# Editing an antibody Fv against a YCII-related domain protein

The target was a YCII-related domain-containing protein from Mycobacteriales, or possibly one domain of it.

Target sequence: MALFAVEYTYSDATASARDEHRPKHRAWLGDLVEQGTVRATGPWTDGSGALILVDVADEAAARELMAQDPFAQRDLVDAVRITGWNPVMGVFNS

The site considered here was a helical surface with exposed acidic, basic and nonpolar side chains. The binder was an antibody Fv, with residues numbered sequentially along each chain.

Starting design: VH: QVQLVQSGAEVKKPGASVKVSCKGSGYIFAFRTIHWVRQAPGQRLEWIGEIDPFDGKTKYNQKFKGRVTLTVDISASTAYMELSSLRSEDTAVYYCAREDSFTLGGGLAIWGQGTLVTVSS VL: DVVMTQSPLSLPVTPGEPASISCRSSQSVVDSFGDNYLNWYLQKPGQSPQLLIYGASNRASGVPDRFSGSGSGTDFTLKISRVEAEDVGVYYCMQSLESPLTFGQGTKVEIK

Backbone model:
């Protein structure tokens, strides 16, 4: 069962705007977590970006999903990297 | 399914305080901003403020500065509005309402049933 | 504060006829990405407000397609293509771009 690791890169230039829009970003992610589409999400501890693990059919589906993010709709994410990921061990391998 | 259920009507004297509760159900309470809006008899709707339950961050209408306090209890999925130093012109129906946070430019999609607060001498 | 001005304030209608309500803001409620922070609510007699339209033109879930919104910037319109008896109540526009969020005066729609 493959997941997709979505990596956001942030810059300091968007920090204030990200703070303003973070409640909507969280709400969007929260609904996806409740639906099981997002398996885990959180920012890097240094604030440079975020990891979002998604359960979707393929990379194209992951990109389409991430385009709906309030952060993406406001151009607040500097780069998005999407990589297929096989959870061989741990809490996501079921 | 998604509901906001408010506490019952209150009768208060001028100078008192009132605390209205708003319990959310059917969704993850921490992830949706709660707004408070009031409507005096025959008047337009008036925004009081908002609270993000995730971190407790608030914004207030300056008209109420110093008299209103918004809080949440995440474990009870409940938001509270406390209005102090009540005046007769504070007589109104007080609503809580929830953002639909997906919608850019969006509105208040879910409303509580309203709580009548009557301030009389 | 952004002042929202509705017209008309009272709108008697005959069932089956169209209705139109205007809302004007004292400043633009469009952000730099072109999104209109303009919403419409209906408050039926004795009820809480219900969201009809968000982002100027998008119907909220469960809202009949006889309701439509249009406009941008400072001038907005709500239309009801064929008024039904259940559509009576007070209609409010609201801007949500600038704090404090502000409502129009309301337009009372009633039969006859």
């Amino acid at each position: 069962m493959a997941l997709f690791a979505v990596e956001y890169t942030y810059s300091d230039a968007t920090a204030s705007a990200r703070d303003e829009h973070r409640p909507k970003h969280r709400a969007w992610l929260g609904d996806l977590v409740e639906q099981g589409t997002v398996r885990a999400t959180g920012p890097w501890t240094d604030g440079s970006g975020a990891l979002i693990l998604v359960d979707v059919a393929d990379e194209a589906a992951a990109r389409e999903l991430m385009a709906q993010d309030p952060f993406a709709q406001r151009d607040l994410v500097d780069a998005v990297r999407i990589t297929g990921w096989n959870p061989v061990m741990g809490v996501f391998n079921s | 399914q998604v509901q906001l259920v408010q506490s019952g009507a209150e009768v208060k004297k001028p100078g008192a305080s009132v605390k209205v509760s708003c319990k959310g159900s059917g969704y993850i309470f921490a992830f949706r901003t709660i707004h408070w809006v009031r409507q005096a008899p025959g008047q337009r709707l008036e925004w009081i403020g908002e609270i993000d339950p995730f971190d407790g961050k608030t914004k207030y209408n300056q008209k109420f500065k110093g008299r209103v306090t918004l809080t949440v209890d995440i474990s009870a999925s409940t938001a509270y509005m406390e209005l102090s130093s009540l005046r007769s012109e504070d007589t109104a129906v007080y609503y809580c309402a929830r953002e639909d946070s997906f919608t850019l430019g969006g509105g208040l999609a879910i409303w509580g049933q309203g709580t009548l607060v009557t301030v009389s001498s | 504060d952004v002042v929202m001005t509705q017209s008309p304030l009272s709108l008697p209608v005959t069932p089956g006829e169209p209705a139109s309500i205007s809302c004007r803001s004292s400043q633009s409620v469009v952000d730099s990405f072109g999104d209109n922070y303009l919403n419409w609510y209906l408050q039926k007699p004795g009820q809480s407000p219900q969201l009809l339209i968000y982002g100027a033109s998008n119907r909220a879930s469960g809202v009949p397609d006889r309701f439509s919104g249009s406009g941008s910037g400072t001038d907005f319109t709500l239309k009801i293509s064929r008024v039904e008896a259940e559509d009576v109540g007070v209609y409010y526009c609201m801007q949500s771009l600038e704090s404090p969020l502000t409502f129009g005066q309301g337009t009372k729609v009633e039969i006859k």

All structures and binding effects were model predictions, and experiments might show something different.

## 1. Heavy-chain Ser101Ile

Predicted affinity for the target was reduced after heavy-chain Ser101Ile. The edit replaced a small hydroxyl side chain in CDR-H3 with a branched hydrocarbon. Neither this candidate nor the starting design could be placed reliably on the target, so contacts offered no explanation.

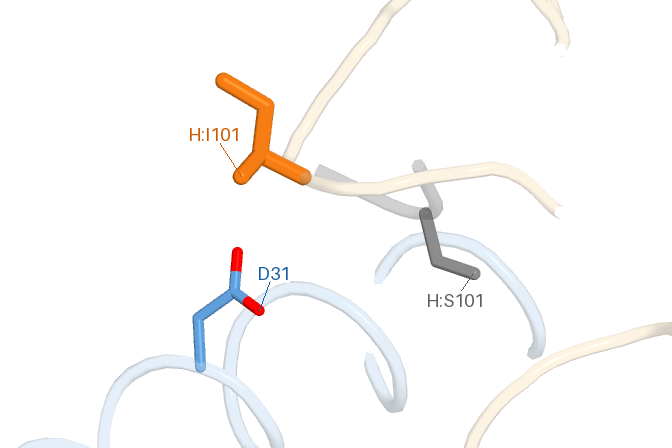
Heavy-chain Ser101Ile near target Asp31, with the old binder laid onto the new pose (old side chain gray, new side chain orange, target residues blue). Each close-up shows one of several predicted models, with close polar atoms joined by dashes; the text follows the consensus of the predictions, so the two can differ.

## 2. Heavy-chain Ile28Tyr and Ser101Tyr; light-chain Asp31Glu and Phe33Gln

This candidate, set against the best design so far, was a weaker predicted binder. It added aromatic rings to CDR-H1 and CDR-H3, while CDR-L1 received a longer acid and exchanged a ring for an amide. Its pose was uncertain, and the four effects could not be separated.

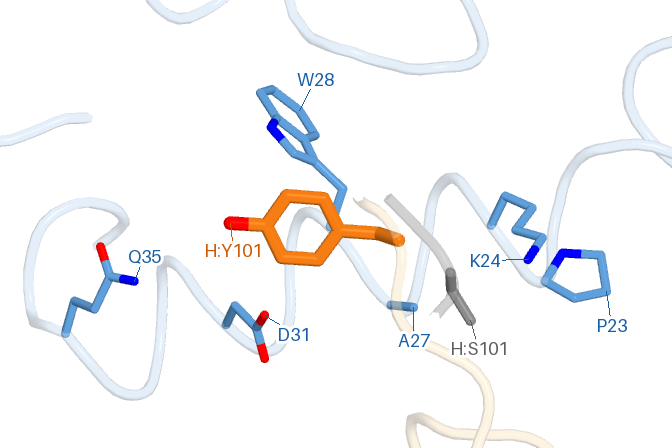
Heavy-chain Ser101Tyr with target Lys24, Ala27, Trp28 and Asp31.

## 3. Light-chain Phe33Met

Relative to the best design so far, light-chain Phe33Met seemed to disfavor complex formation in the model. Methionine kept this CDR-L1 position hydrophobic but lacked a rigid, flat face. The ring itself may therefore have mattered, although no dependable pose supported this inference.

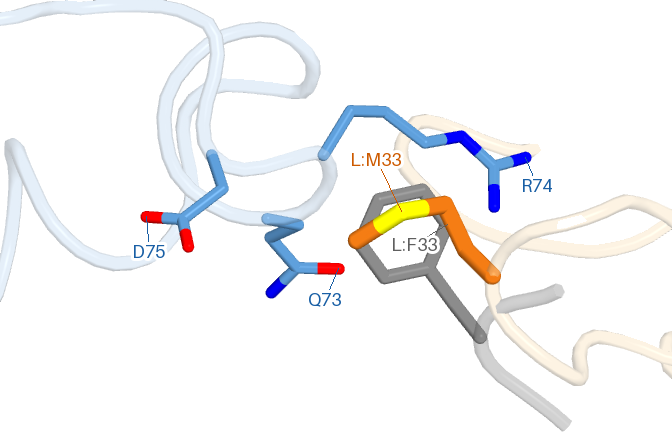
Light-chain Phe33Met with target Gln73, Arg74 and Asp75.

## 4. Light-chain Asp31Lys

The light-chain Asp31Lys candidate was predicted to bind the target worse. A short acid in CDR-L1 became a long, positively charged side chain. With the binding geometry unresolved, charge and size were both possible causes.

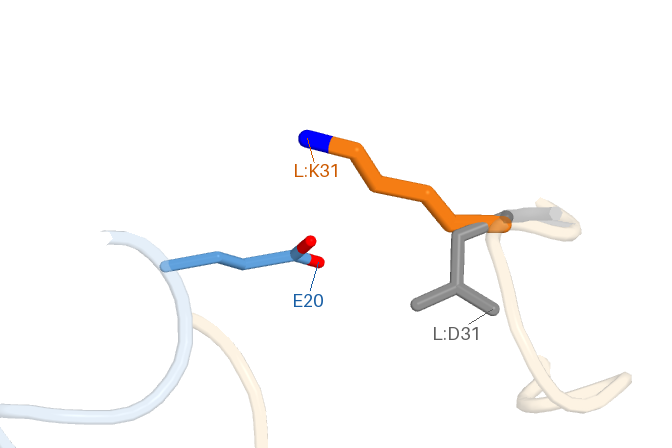
Light-chain Asp31Lys near target Glu20, with the old binder laid onto the new pose.

## 5. Heavy-chain Phe31Arg, Phe54Glu, Ser101Ile and Thr103Leu

These edits were expected to lower affinity for the target. Charged residues replaced rings in CDR-H1 and CDR-H2, and two CDR-H3 hydroxyl side chains became aliphatic. Heavy-chain Ser101Ile had already been unfavorable alone, but no trustworthy pose showed what the others contributed.

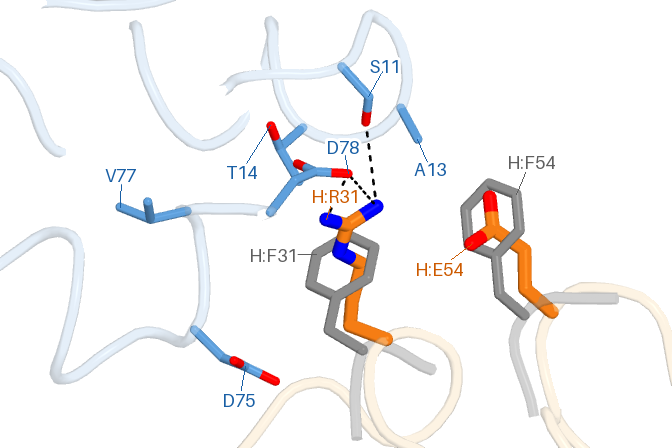
Heavy-chain Phe31Arg and Phe54Glu near target Ser11, Thr14, Asp75 and Asp78, with the old binder laid onto the new pose.

## 6. Light-chain Asp31Ile

Following light-chain Asp31Ile, the modelled complex was less stable. Both a hydrophobic and a basic replacement had now fared worse than aspartate, suggesting that the short acid was useful. Its contacts still could not be assigned.

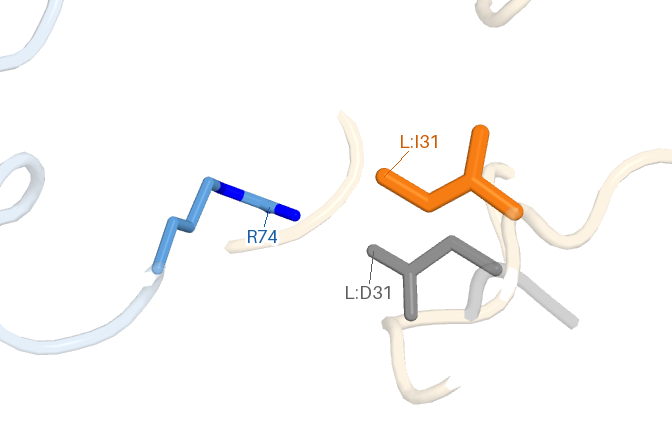
Light-chain Asp31Ile with target Arg74.

## 7. Heavy-chain Ile28Asn, Phe54Glu and Lys57Thr; light-chain Phe33Lys

Computed affinity was reduced after these edits. Three hydrophobic side chains became polar or charged, and CDR-H2 also lost a lysine. Having less nonpolar surface to bury may have contributed, but the pose was too uncertain to tell.

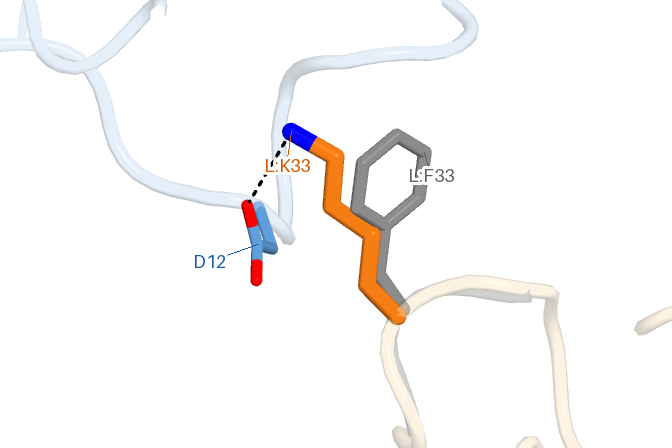
Light-chain Phe33Lys near target Asp12, with the old binder laid onto the new pose.

## 8. Heavy-chain Ile28Asn, Phe31Met and Phe54Glu; light-chain Phe33Lys

Set against the best design so far, this candidate was a weaker binder in the model. It shared three edits with the preceding one, but kept heavy-chain Lys57 and removed a CDR-H1 ring. Again, no reliable contacts explained the outcome.

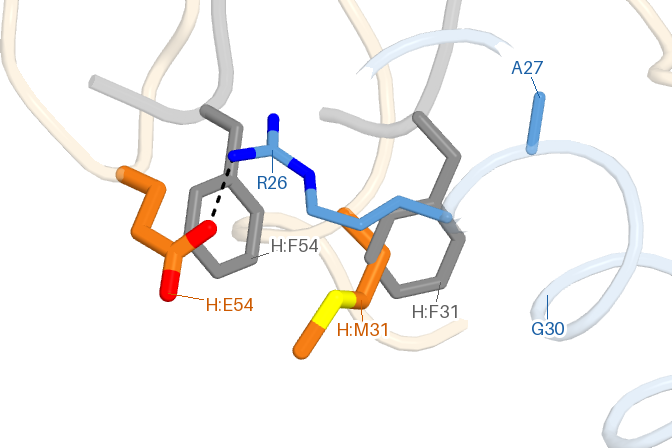
Heavy-chain Phe31Met and Phe54Glu with target Arg26, Ala27 and Gly30.

## 9. Heavy-chain Phe31Leu, Phe54Glu and Ser101Pro

Relative to the best design so far, these edits were predicted to disfavor complex formation. Two rings were removed, and proline restricted the CDR-H3 backbone and eliminated an amide hydrogen. No clear binding mode emerged, and the starting design remained the best so far.

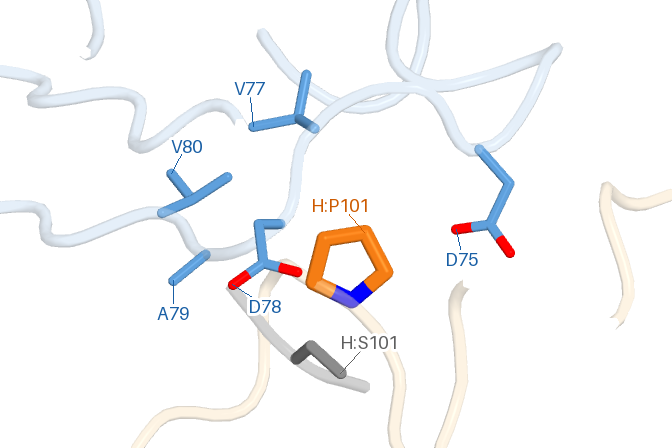
Heavy-chain Ser101Pro near target Asp75, Val77, Asp78 and Val80, with the old binder laid onto the new pose.

## 10. Heavy-chain Phe102Tyr

The heavy-chain Phe102Tyr candidate was predicted to bind the target far better. Unlike its parent, it adopted a credible pose, in which the CDR-H3 tyrosine lay against target Ala27, Trp28 and Asp31 and formed a hydrogen bond with that aspartate.

The only addition was a hydroxyl group. Tyrosine plausibly suited this patch because its ring could cover nonpolar helix surface while its hydroxyl engaged the neighboring carboxylate. The edit was carried forward.

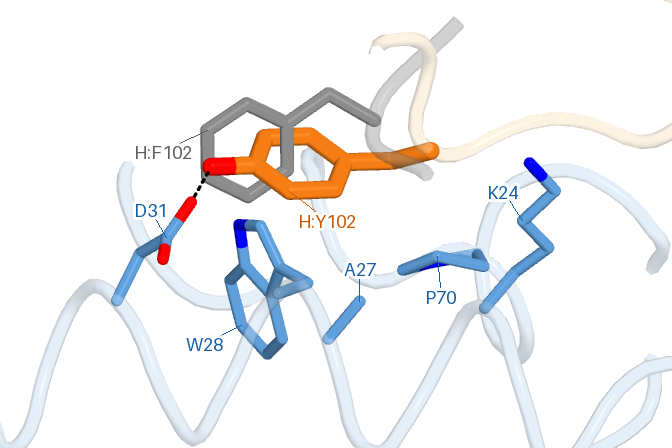
Heavy-chain Phe102Tyr with target Lys24, Ala27, Trp28, Asp31 and Pro70.

## 11. Heavy-chain Arg32His

Heavy-chain Arg32His was expected to lower affinity for the target. The CDR-H1 arginine had contacted target Ala27 and formed a salt bridge with target Asp31. Histidine, shorter and usually neutral, kept the first contact but replaced the salt bridge with a hydrogen bond.

The pose also shifted. Heavy-chain Tyr102 lost its contact with target Ala27 and its hydrogen bond to target Asp31, while heavy-chain Asp100 moved close to that like-charged residue. Heavy-chain Ser101 traded a backbone hydrogen bond to target Lys24 for packing against target Ala27 and Trp28. Poorer charge pairing around target Asp31 may have explained the loss, and the candidate was discarded.

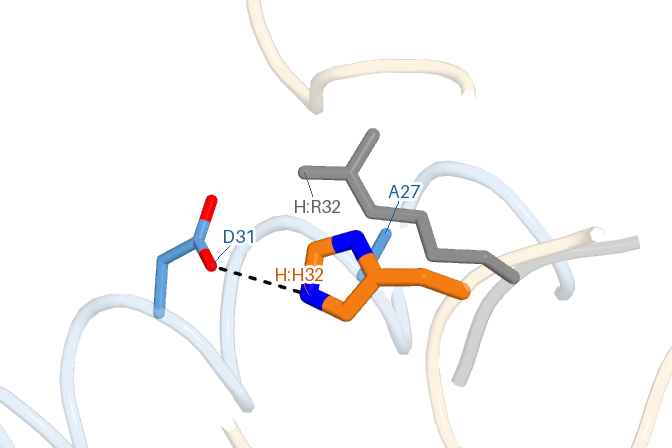
Heavy-chain Arg32His with target Ala27 and Asp31.

## 12. Heavy-chain Asp52Leu

Following heavy-chain Asp52Leu, the predicted complex was far less stable. The CDR-H2 aspartate had formed a salt bridge with target Arg26, which leucine could not replace, and the binder no longer had a well-defined pose. This suggested that the charge pair anchored the interface. The aspartate was retained.

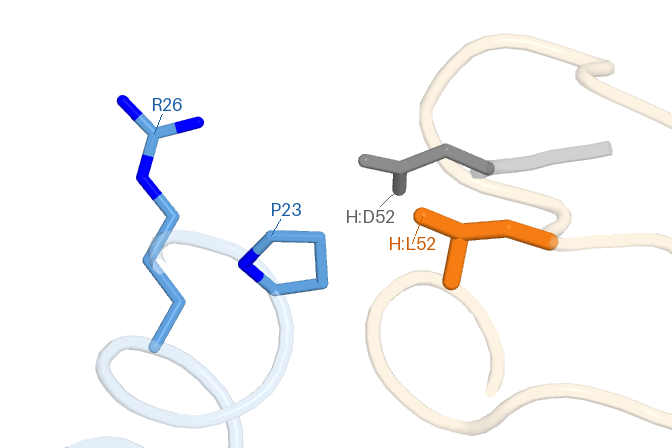
Heavy-chain Asp52Leu with target Pro23 and Arg26.

## 13. Heavy-chain Phe31Tyr and Leu104Gln; light-chain Asp35Asn

Predicted affinity was greatly reduced after these edits. Previously, heavy-chain Phe31 had rested on target Gly30, heavy-chain Leu104 had contacted target Glu20, His21 and Lys24, and light-chain Asp35 had formed a salt bridge with target Arg74.

The candidate could not be docked reliably and was dropped. Neutralizing the acid or making either packing residue more polar could have been responsible, as none of these edits was tested alone.

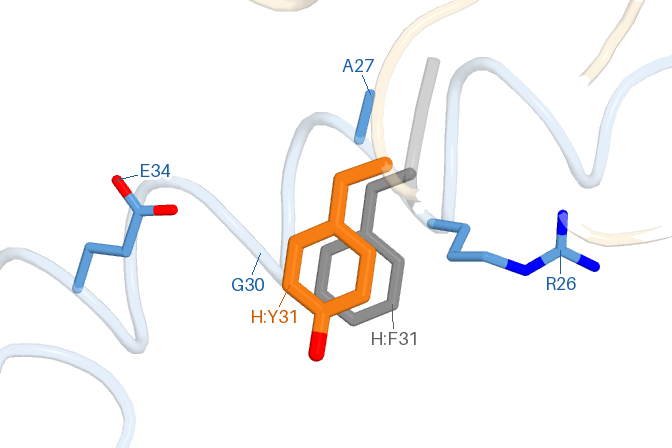
Heavy-chain Phe31Tyr with target Arg26, Ala27, Gly30 and Glu34.

## 14. Heavy-chain Ala30Lys, Arg32His and Thr33Ile; light-chain Phe33Tyr

This candidate, set against the best design so far, was a stronger predicted binder. Heavy-chain Thr33 had only grazed target Pro23, whereas isoleucine packed against its nonpolar ring. Light-chain Tyr33 preserved the aromatic contact with target Arg74, and heavy-chain position 30 made no consistent contact before or after.

Heavy-chain His32 again kept the target Ala27 contact and replaced the salt bridge to target Asp31 with a hydrogen bond. Heavy-chain Tyr102 lost its own hydrogen bond to that residue and ceded its target Ala27 contact to heavy-chain Ser101. The backbone hydrogen bond to target Lys24 passed from heavy-chain Ser101 to Asp100, and heavy-chain Ile28 gained contact with target Val33.

Because heavy-chain Arg32His had been unfavorable alone, its companions apparently offset or removed its cost, perhaps through added nonpolar packing. None could be credited individually, and all four edits were carried forward.

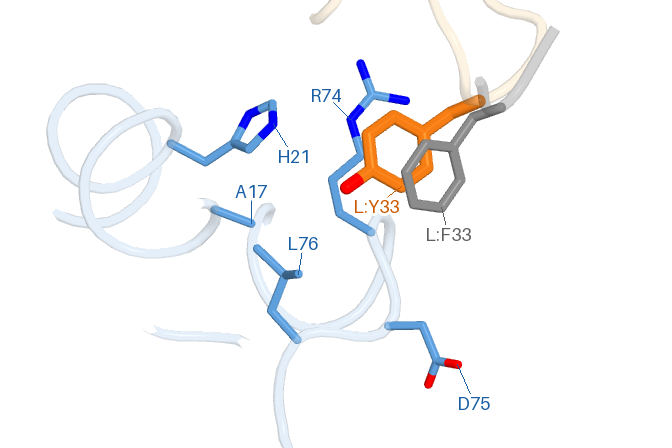
Light-chain Phe33Tyr with target Ala17, His21, Arg74, Asp75 and Leu76.

## 15. Heavy-chain Arg98Ile, Ser101Asp and Leu104Lys; light-chain Tyr33Val

Relative to the best design so far, these edits strongly disfavored complex formation in the model. Beforehand, heavy-chain Arg98 had made marginal contact with target Asp31, heavy-chain Ser101 had lain against target Ala27 and Trp28, and heavy-chain Leu104 against target Gln73. Light-chain Tyr33 had packed against target Arg74.

No dependable pose remained. Possible causes included making CDR-H3 more negative near target Asp31, placing a lysine near target Arg74, and losing the light-chain ring. None of the edits was kept.

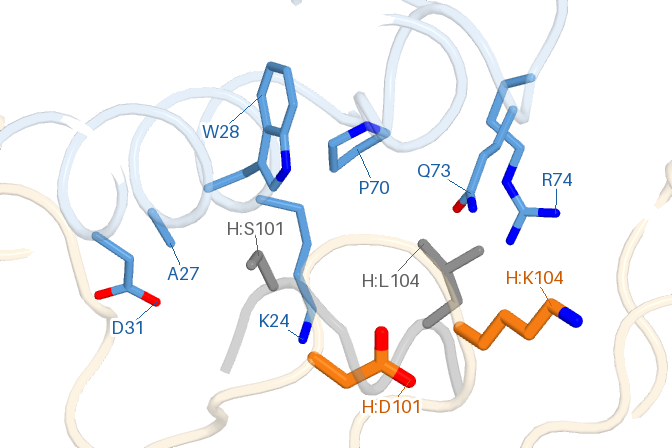
Heavy-chain Ser101Asp and Leu104Lys near target Trp28, Asp31, Gln73 and Arg74, with the candidate laid onto the earlier design's pose.

## 16. Heavy-chain Pro53Ala, Phe54Tyr and Glu99Asp

This candidate was predicted to bind the target better. In CDR-H2, heavy-chain Tyr54 lay against target Arg26 as phenylalanine had, while position 53 had no persistent contact with either side chain. Shortening heavy-chain Glu99 removed a glancing contact with target Lys24.

Elsewhere, heavy-chain Tyr102 gained packing against target Lys24 and Ala27 and recovered its hydrogen bond to target Asp31. Heavy-chain Ile28 and Ser101 lost contact with target Gly30 and Ala27, respectively, and heavy-chain Asp100 lost its backbone hydrogen bond to target Lys24. The benefit may thus have come indirectly from reseating heavy-chain Tyr102, though no single edit could be credited. All three were kept.

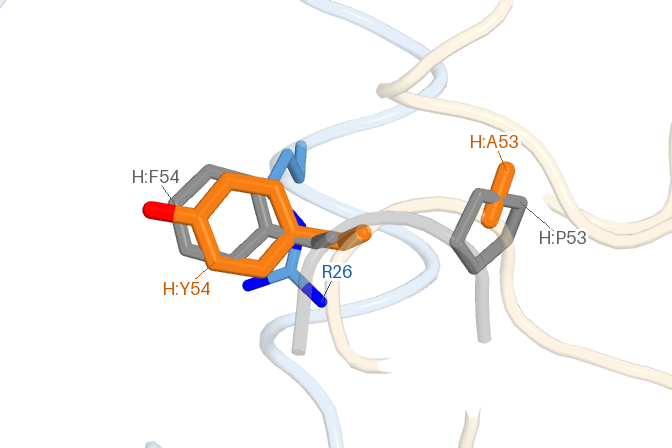
Heavy-chain Phe54Tyr and Pro53Ala with target Arg26.

## The resulting design

Candidate 16 was the best overall and was predicted to bind far better than the start, with moderate confidence in its interface. It carried heavy-chain Ala30Lys, Arg32His, Thr33Ile, Pro53Ala, Phe54Tyr, Glu99Asp and Phe102Tyr, and light-chain Phe33Tyr.

Final design: VH: QVQLVQSGAEVKKPGASVKVSCKGSGYIFKFHIIHWVRQAPGQRLEWIGEIDAYDGKTKYNQKFKGRVTLTVDISASTAYMELSSLRSEDTAVYYCARDDSYTLGGGLAIWGQGTLVTVSS VL: DVVMTQSPLSLPVTPGEPASISCRSSQSVVDSYGDNYLNWYLQKPGQSPQLLIYGASNRASGVPDRFSGSGSGTDFTLKISRVEAEDVGVYYCMQSLESPLTFGQGTKVEIK

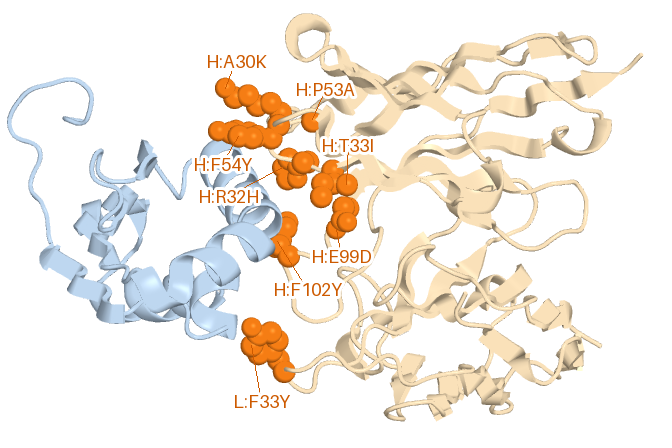
The final complex, with the target pale blue, the binder pale orange and side chains that differ from the start as orange spheres.

## What the predictions favored

The predictions favored aromatic packing combined with polar partners around three charged target residues. At target Asp31, the clearest preference was for tyrosine at heavy-chain position 102, which also covered the adjacent helix surface. Heavy-chain His32 supplied another hydrogen bond and heavy-chain Arg98 a salt bridge, although heavy-chain Asp100 remained a nearby like charge.

Each of the two target arginines was met by acid and ring together. Target Arg26 paired with heavy-chain Asp52 and contacted heavy-chain Phe31 and Tyr54. Target Arg74 formed salt bridges with light-chain Asp31 and Asp35, packed against light-chain Tyr33 and hydrogen-bonded to light-chain Tyr37. Aliphatic residues extended the interface, with heavy-chain Ile28 at target Val33 and Glu34, and heavy-chain Leu104 at target Gln73.

Single edits argued against removing the acid at heavy-chain 52 or light-chain 31, removing the ring at light-chain 33, or introducing heavy-chain His32 on its own. Serine appeared preferable at heavy-chain 101, although only isoleucine was tested alone. Glutamate at heavy-chain 54, polar residues at heavy-chain 104 and a neutral light-chain 35 occurred only in unfavorable combinations, so the predictions discouraged them more tentatively.